Editing a nanobody against an FtsK gamma domain-containing protein

The target is an FtsK gamma domain-containing protein from Bacillota.

Target sequence: MNFFEDELMKEAISEVLRQQKASTTMLQRRFHIGYNRAHRLIQHMETMGIISGKNGYEARKIIMDEGDVIFKYLR

Starting nanobody, numbered sequentially rather than by an antibody scheme: EVQLVESGGGLVQAGGSLRLFCAASGFTIKNYALAWLRQAPGKRREWVAMIDVDGSANYADSVKDRFTISRDNAKNTVSLQMNSLKPEDTAIYFCAADRSTADDPRSGDTHWGQGTQVTVSS

The predicted pose of the binder on its target:
């Protein structure tokens, strides 16, 4: 799997860590991108284990340790 | 005992420059990826820069082109040159080290420093 095919992936992960929030709306506003691209970035972060899955209307949570995210994915 | 100790923090006016150092003891940094993070008052810690074992570096967008991370394996230090400082760069800056590489499974422990205060006044 190439989660980094999208050139925004590292910046999106960094923004999620900085904001402690993982939503398509946040990424759309931050990067001036459409819904489908933002949603794909969020889905990839879920698959990578960085954030929780969708649970009704509850906000997604950051579930991976910060050191692990930084040193595994932001190289 | 494994330690990371940051230094070089202080008060600086906006537009100024500052160089932070992080000295490692109890281990050699040559096989470690090294990072700088920062935590502003009332905010969560954010990633700033990382330098891998091969010297390749990556930066957060907010500091790109203003900050430079460097490693000195001979002195067992990592440094952060900060130029064109802004009030929003005010934070406690932490260094971190992790042994994980492309060839080595995650070994478990990230080492963290205690932090050094950087205050940028306007």
């Amino acid at each position: 799997m190439n989660f980094f095919e999208d050139e925004l992936m590292k910046e999106a992960i960094s923004e999620v860590l900085r904001q402690q929030k993982a939503s398509t709306t946040m990424l759309q506003r931050r990067f001036h991108i459409g819904y489908n691209r933002a949603h794909r970035l969020i889905q990839h972060m879920e698959t990578m284990g960085i954030i929780s899955g969708k649970n009704g209307y509850e906000a997604r949570k950051i579930i991976m340790d910060e050191g692990d995210v930084i040193f595994k994915y932001l190289r | 005992e494994v330690q990371l100790v940051e230094s070089g923090g202080g008060l600086v006016q906006a537009g100024g420059s500052l160089r932070l150092f992080c000295a490692a003891s109890g281990f050699t940094i040559k096989n470690y990826a090294l990072a700088w993070l920062r935590q502003a008052p009332g905010k969560r810690r954010e990633w700033v820069a990382m330098i891998d074992v091969d010297g390749s570096a990556n930066y957060a967008d907010s500091v790109k082109d203003r900050f430079t991370i460097s490693r000195d394996n001979a002195k067992n230090t990592v440094s952060l040159q900060m130029n064109s400082l802004k009030p929003e760069d005010t934070a406690i800056y932490f260094c971190a080290a992790d042994r994980s590489t492309a060839d080595d499974p995650r070994s478990g422990d990230t080492h963290w420093g205690q932090g050094t205060q950087v205050t940028v006044s306007s």

Every structure here, and the effect of every edit, is a computed prediction rather than a measurement.

What happens if we begin with Met50→Leu, in the nanobody's CDR2?

Prediction: The edit is expected to enhance affinity, and the variant becomes the working design. Met50 lies against the target's Ile70, Phe71, Leu74 and Arg75, and leucine keeps all of these except Leu74. Since no contact is gained, the benefit may come from a shorter, less flexible hydrophobic side chain fitting this largely nonpolar patch more neatly.

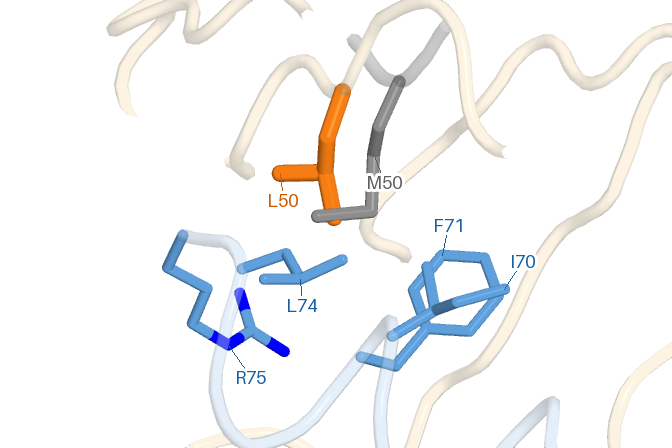
Met50→Leu, with the old side chain in gray, the new one in orange and target residues Ile70, Phe71, Leu74 and Arg75 in blue. Each close-up shows one of several predicted models, with close polar atoms joined by dashes; the description keeps to bonds found in a majority of the models.

What would you expect from Ile29→Phe/Asp52→Asn, in CDR1 and CDR2?

Prediction: The pair ranks higher, and both edits are carried forward. Position 29 makes no lasting contact with the target before or after. Asp52 forms a salt bridge with the target's Arg75, which the neutral asparagine only grazes. These contacts do not explain the gain, and neither edit can be credited alone.

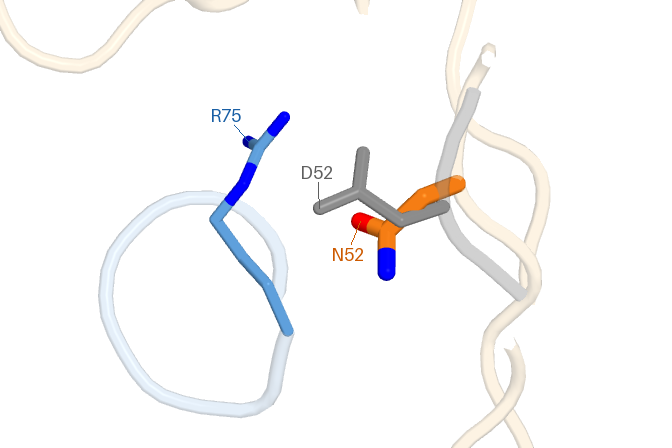
Asp52→Asn beside the target's Arg75.

How does a negative charge in CDR2, Leu50→Glu, fare?

Prediction: It is strongly disfavored by the calculation, so Leu50 stays. The nanobody can no longer be placed reliably on the target. Glutamate might seem a partner for the target's Arg75, but leucine also touches Ile70 and Phe71 there, and burying a carboxylate against those nonpolar side chains is probably costly.

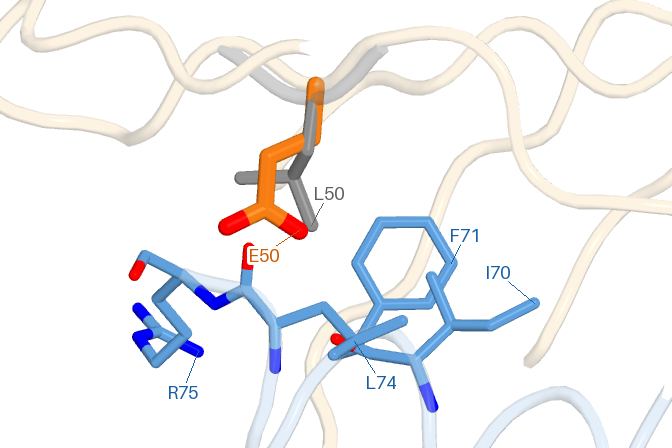
Leu50→Glu laid onto the earlier design's pose, with target residues Ile70, Phe71, Leu74 and Arg75.

What does Ser107→Pro do in CDR3?

Prediction: The ranking is about the same, and the working design keeps serine. Ser107 only brushes the target's Asp68, while proline brushes both Asp68 and Lys72. The nanobody's Asp104 and Arg106 gain backbone hydrogen bonds to that lysine, a reminder that new bonds in a model need not bring a net benefit.

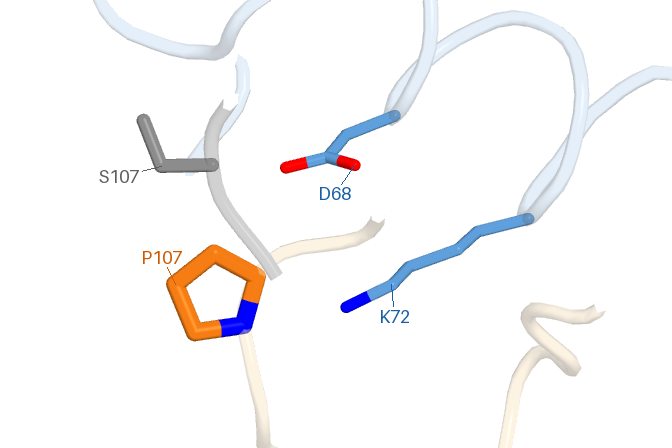
Ser107→Pro near the target's Asp68 and Lys72.

Suppose a round changes CDR2 and CDR3 together, with Asn52→Asp/Ala96→Phe. What follows?

Prediction: The modelled interaction gets much weaker, and neither edit is kept. Ala96 sits against the target's Phe71. Phenylalanine reaches Gly67 as well, but the nanobody shifts, and its restored Asp52 finds no stable partner. Despite new framework contacts, its Ala33, Arg44 and Glu46 part from the target's Phe71, Gln20 and Arg18, respectively. Crowding by the new ring is plausible, though this round cannot separate the edits.

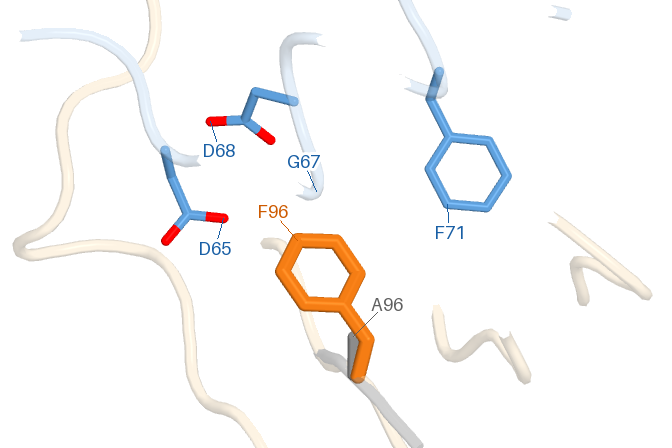
Ala96→Phe with the old binder laid onto the new pose, showing target residues Asp65, Gly67, Asp68 and Phe71.

Where does Asn52→Glu rank on its own?

Prediction: Far lower, so asparagine remains. Asn52 lightly touches the target's Arg75, and glutamate could in principle pair with it, yet no trustworthy complex emerges. Charge alone is an unlikely cause, since the starting design accommodates aspartate here. The longer side chain may be the difficulty.

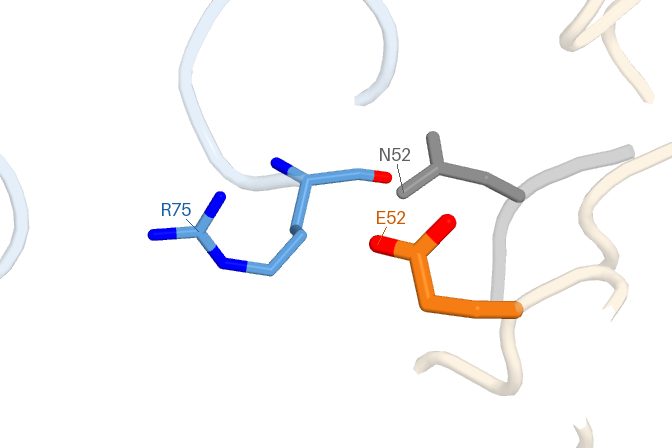
Asn52→Glu with the target's Arg75.

What about Ala96→Leu, at the base of CDR3?

Prediction: This edit is expected to reduce affinity sharply and is set aside. Leucine still meets the target's Phe71, as alanine does, but contacts change elsewhere. The nanobody's Trp47 gains a hydrogen bond to the target's Ser14, while Glu46 loses its salt bridge to target Arg18 and Asp61 its backbone hydrogen bond to target Glu11. Extra bulk at 96 seems to disturb how the whole face sits.

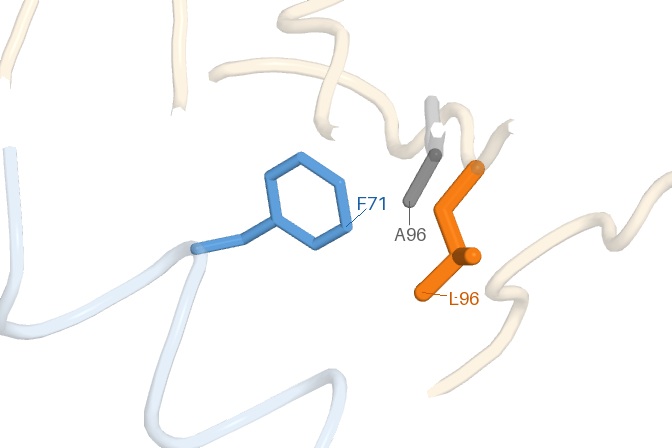
Ala96→Leu next to the target's Phe71.

Farther along CDR3, what comes of Thr110→Tyr?

Prediction: The calculation heavily disfavors it, and threonine stays. Thr110 rests against the target's Gly67 and Phe71. Tyrosine keeps both and adds a hydrogen bond to Asp65 on the target. Elsewhere, the nanobody's Lys64 gains a salt bridge to target Glu11, but Asp61 no longer lies against that residue and Trp112 leaves target Glu66. Making room for the ring may cost more than the new bonds repay.

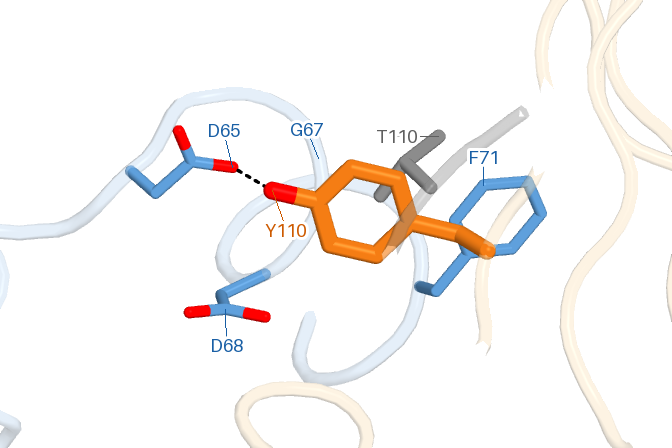
Thr110→Tyr among target residues Asp65, Gly67, Asp68 and Phe71.

How would you judge Ala33→His/Ser100→Asp, in CDR1 and CDR3?

Prediction: Expected affinity is essentially unchanged, and the pair is not adopted. Histidine keeps alanine's contact with the target's Phe71 and adds a hydrogen bond to Arg75. At nanobody position 100, a hydrogen bond to that same arginine becomes a salt bridge. Polar groups must shed water to pair up, which may cancel the apparent gain.

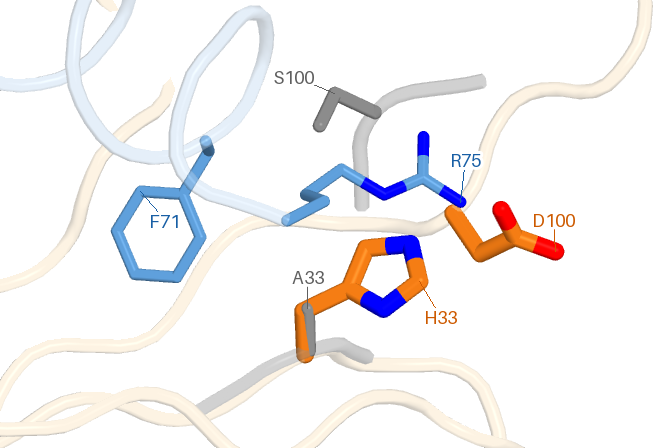
Ala33→His/Ser100→Asp with the target's Phe71 and Arg75.

And Ser107→Arg/Thr110→Gln, both within CDR3?

Prediction: The variant ranks about level with the working design, which stays as it is. Arginine, like serine, only skims the target's Asp68 despite its opposite charge. Gln110 remains against target Gly67 and trades Phe71 for a hydrogen bond to Asp68, while the nanobody's Trp112 loses target Glu66. Gains and losses may roughly balance.

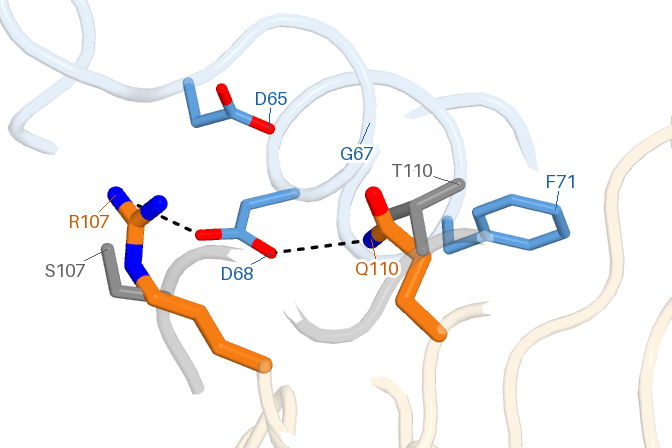
Ser107→Arg/Thr110→Gln with target residues Asp65, Gly67, Asp68 and Phe71.

What is the effect of Ala35→Glu in CDR1?

Prediction: The design ranks far lower, and alanine is retained. Its methyl group lies against the target's Phe71, whereas the glutamate variant has no dependable docked arrangement. A longer, charged side chain probably finds neither room nor a partner beside that aromatic ring.

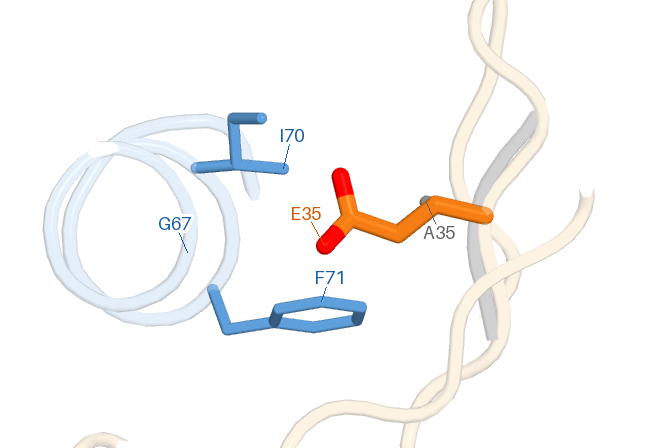
Ala35→Glu laid onto the earlier design's pose, with target residues Gly67, Ile70 and Phe71.

What if CDR3 becomes more hydrophobic through Ala96→Val/Asp98→Phe?

Prediction: A large drop in affinity is expected, and both edits are discarded. Ala96 and Asp98 each touch the target's Phe71, and Asp98 sits near the like-charged target Asp68. Removing that repulsion sounds helpful, but the variant cannot be positioned with confidence. Both replacements add bulk, so crowding around Phe71 is a reasonable guess, with neither edit singled out.

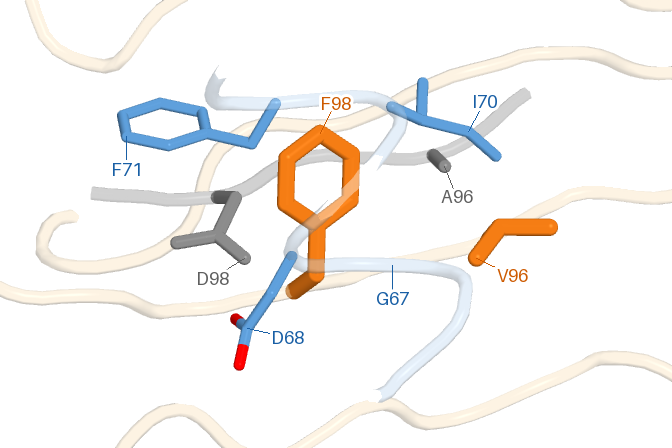
Ala96→Val/Asp98→Phe with target residues Gly67, Asp68, Ile70 and Phe71.

Back in CDR2, how does Asn58→Thr compare?

Prediction: The modelled interaction gets stronger, and Thr58 joins the working design. Asparagine lies against the target's terminal Arg75 and hydrogen-bonds to its backbone. Threonine stays against Arg75 but bonds to the backbone of Leu74 instead. In the nanobody framework, Arg44 also gains a hydrogen bond to the backbone of target Gln19. The compact, branched side chain may suit the end of the target chain better.

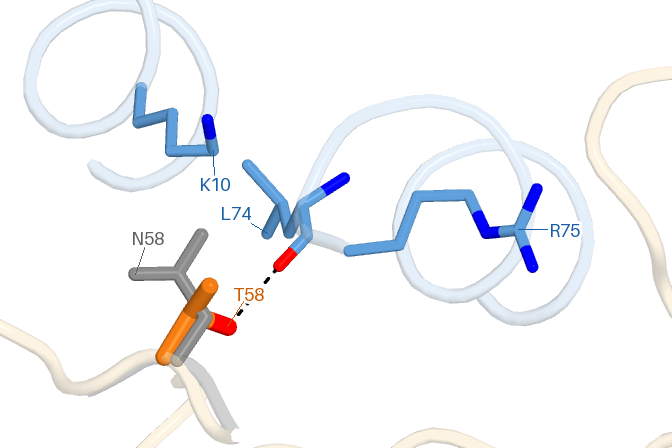
Asn58→Thr with target residues Lys10, Leu74 and Arg75.

With Thr58 in place, what does Asn52→Tyr bring?

Prediction: It is strongly disfavored by the calculation, and Asn52 is kept. Asparagine's glancing contact with the target's Arg75 gives way to a complex too uncertain to interpret. Together with the glutamate result, this suggests that position 52 has little tolerance for larger side chains, even though it contributes little direct contact.

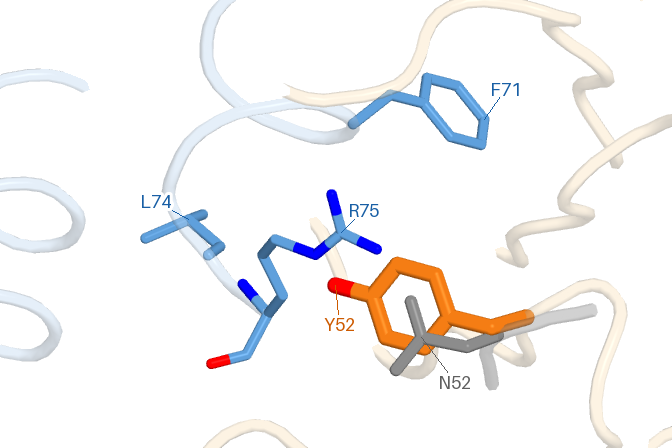
Asn52→Tyr with target residues Phe71, Leu74 and Arg75.

How does Ala35→Glu fare in the working design that now carries Thr58?

Prediction: Again it ranks far lower and is dropped. Ala35 still touches the target's Phe71, and glutamate again leaves the nanobody without a reliable placement. The change in CDR2 apparently does not relieve the likely mismatch of size and charge here.

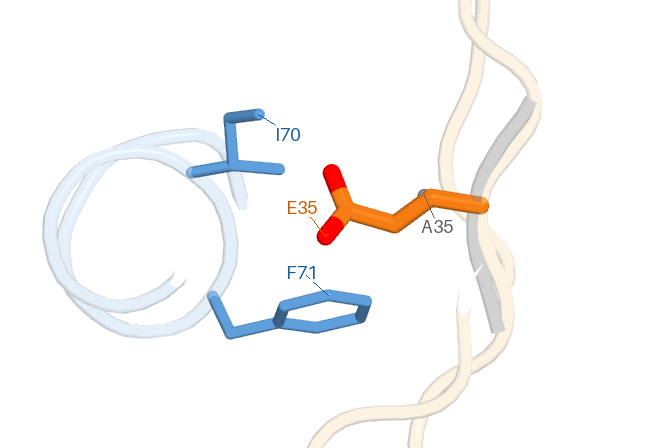
Ala35→Glu laid onto the earlier design's pose, with the target's Ile70 and Phe71.

What would Thr58→Pro do to the CDR2 side of the interface?

Prediction: It is expected to reduce affinity, so threonine stays. Proline preserves the contact with the target's Arg75 but loses the hydrogen bond to the Leu74 backbone. The nanobody's Ser100 gains a hydrogen bond to Arg75, while its Arg44 slips off target Arg18. Proline has neither a hydroxyl nor a backbone NH to donate, which may account for the loss.

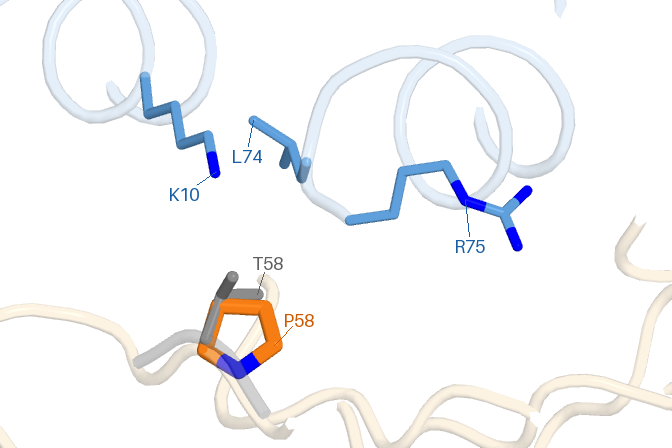
Thr58→Pro with target residues Lys10, Leu74 and Arg75.

What does a positive charge in CDR3, Ser107→Lys, change?

Prediction: The modelled interaction holds about steady, and serine is kept. Its faint contact with the target's Asp68 disappears, and lysine finds no consistent partner. As with proline and arginine, position 107 seems too peripheral to matter much.

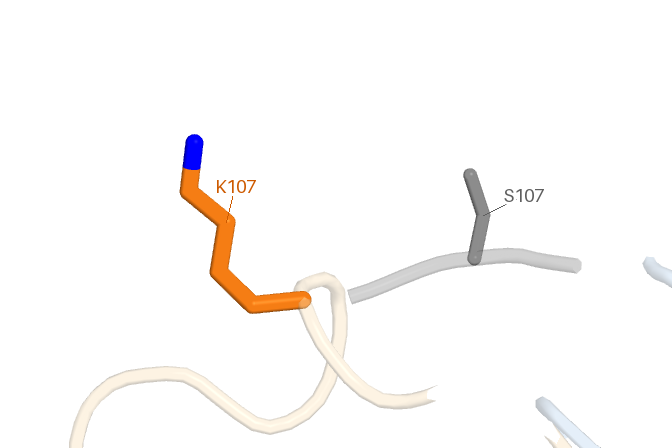
Ser107→Lys with the old binder laid onto the new pose and no target residue close enough to be drawn.

How does an aromatic side chain in CDR2, Leu50→Trp, rank?

Prediction: Much lower, and leucine remains. Leu50 nestles against the target's Ile70, Phe71 and Arg75, while tryptophan yields no credible binding geometry. Methionine and leucine both fit here, so the broad, rigid indole is probably too large, however well its nonpolar surface might match.

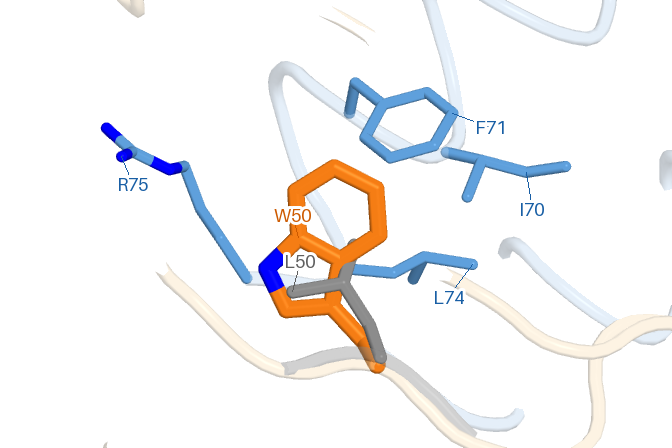
Leu50→Trp laid onto the earlier design's pose, with target residues Ile70, Phe71, Leu74 and Arg75.

The best design overall carries Ile29→Phe/Met50→Leu/Asp52→Asn/Asn58→Thr. It ranks far higher than the starting nanobody, and its interface is predicted with confidence.

Final sequence: EVQLVESGGGLVQAGGSLRLFCAASGFTFKNYALAWLRQAPGKRREWVALINVDGSATYADSVKDRFTISRDNAKNTVSLQMNSLKPEDTAIYFCAADRSTADDPRSGDTHWGQGTQVTVSS

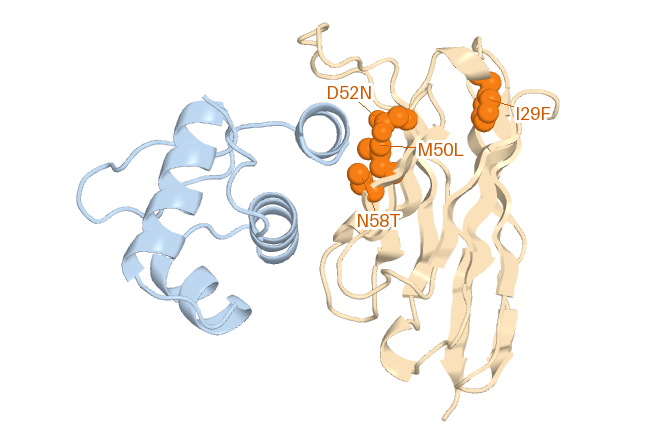
The whole final complex, with the target in pale blue, the binder in pale orange and the side chains that differ from the start as orange spheres.

So what does this target want from a binder? The predictions favor a close fit around its Phe71, supplied by the nanobody's Ala33, Ala35, Leu50, Ala96, Asp98, Ser100 and Thr110. Framework residues Leu37 and Trp47 extend the nonpolar contact to the target's Ile70 and Leu74. Nearby, the nanobody's Arg45 and Glu46 form salt bridges with target Glu66 and Arg18, and its Arg44 bonds to the backbone of target Gln19, although no round tests these framework positions.

Among the nanobody side chains compared, the calculation favors alanine at 35 and 96, a medium-sized hydrophobic leucine at 50, and threonine at 58, where a hydrogen bond reaches the target's backbone. It also favors keeping 52 compact, with asparagine supported as part of a pair with Phe29. Position 107 appears permissive but offers no gain. The predictions argue against glutamate at 35 or 50, larger side chains at 52 or 96, big aromatic rings at 50 or 110, and proline at 58. Extra polar contacts do not reliably help, and preserving the fit around the target's Phe71 appears to matter more.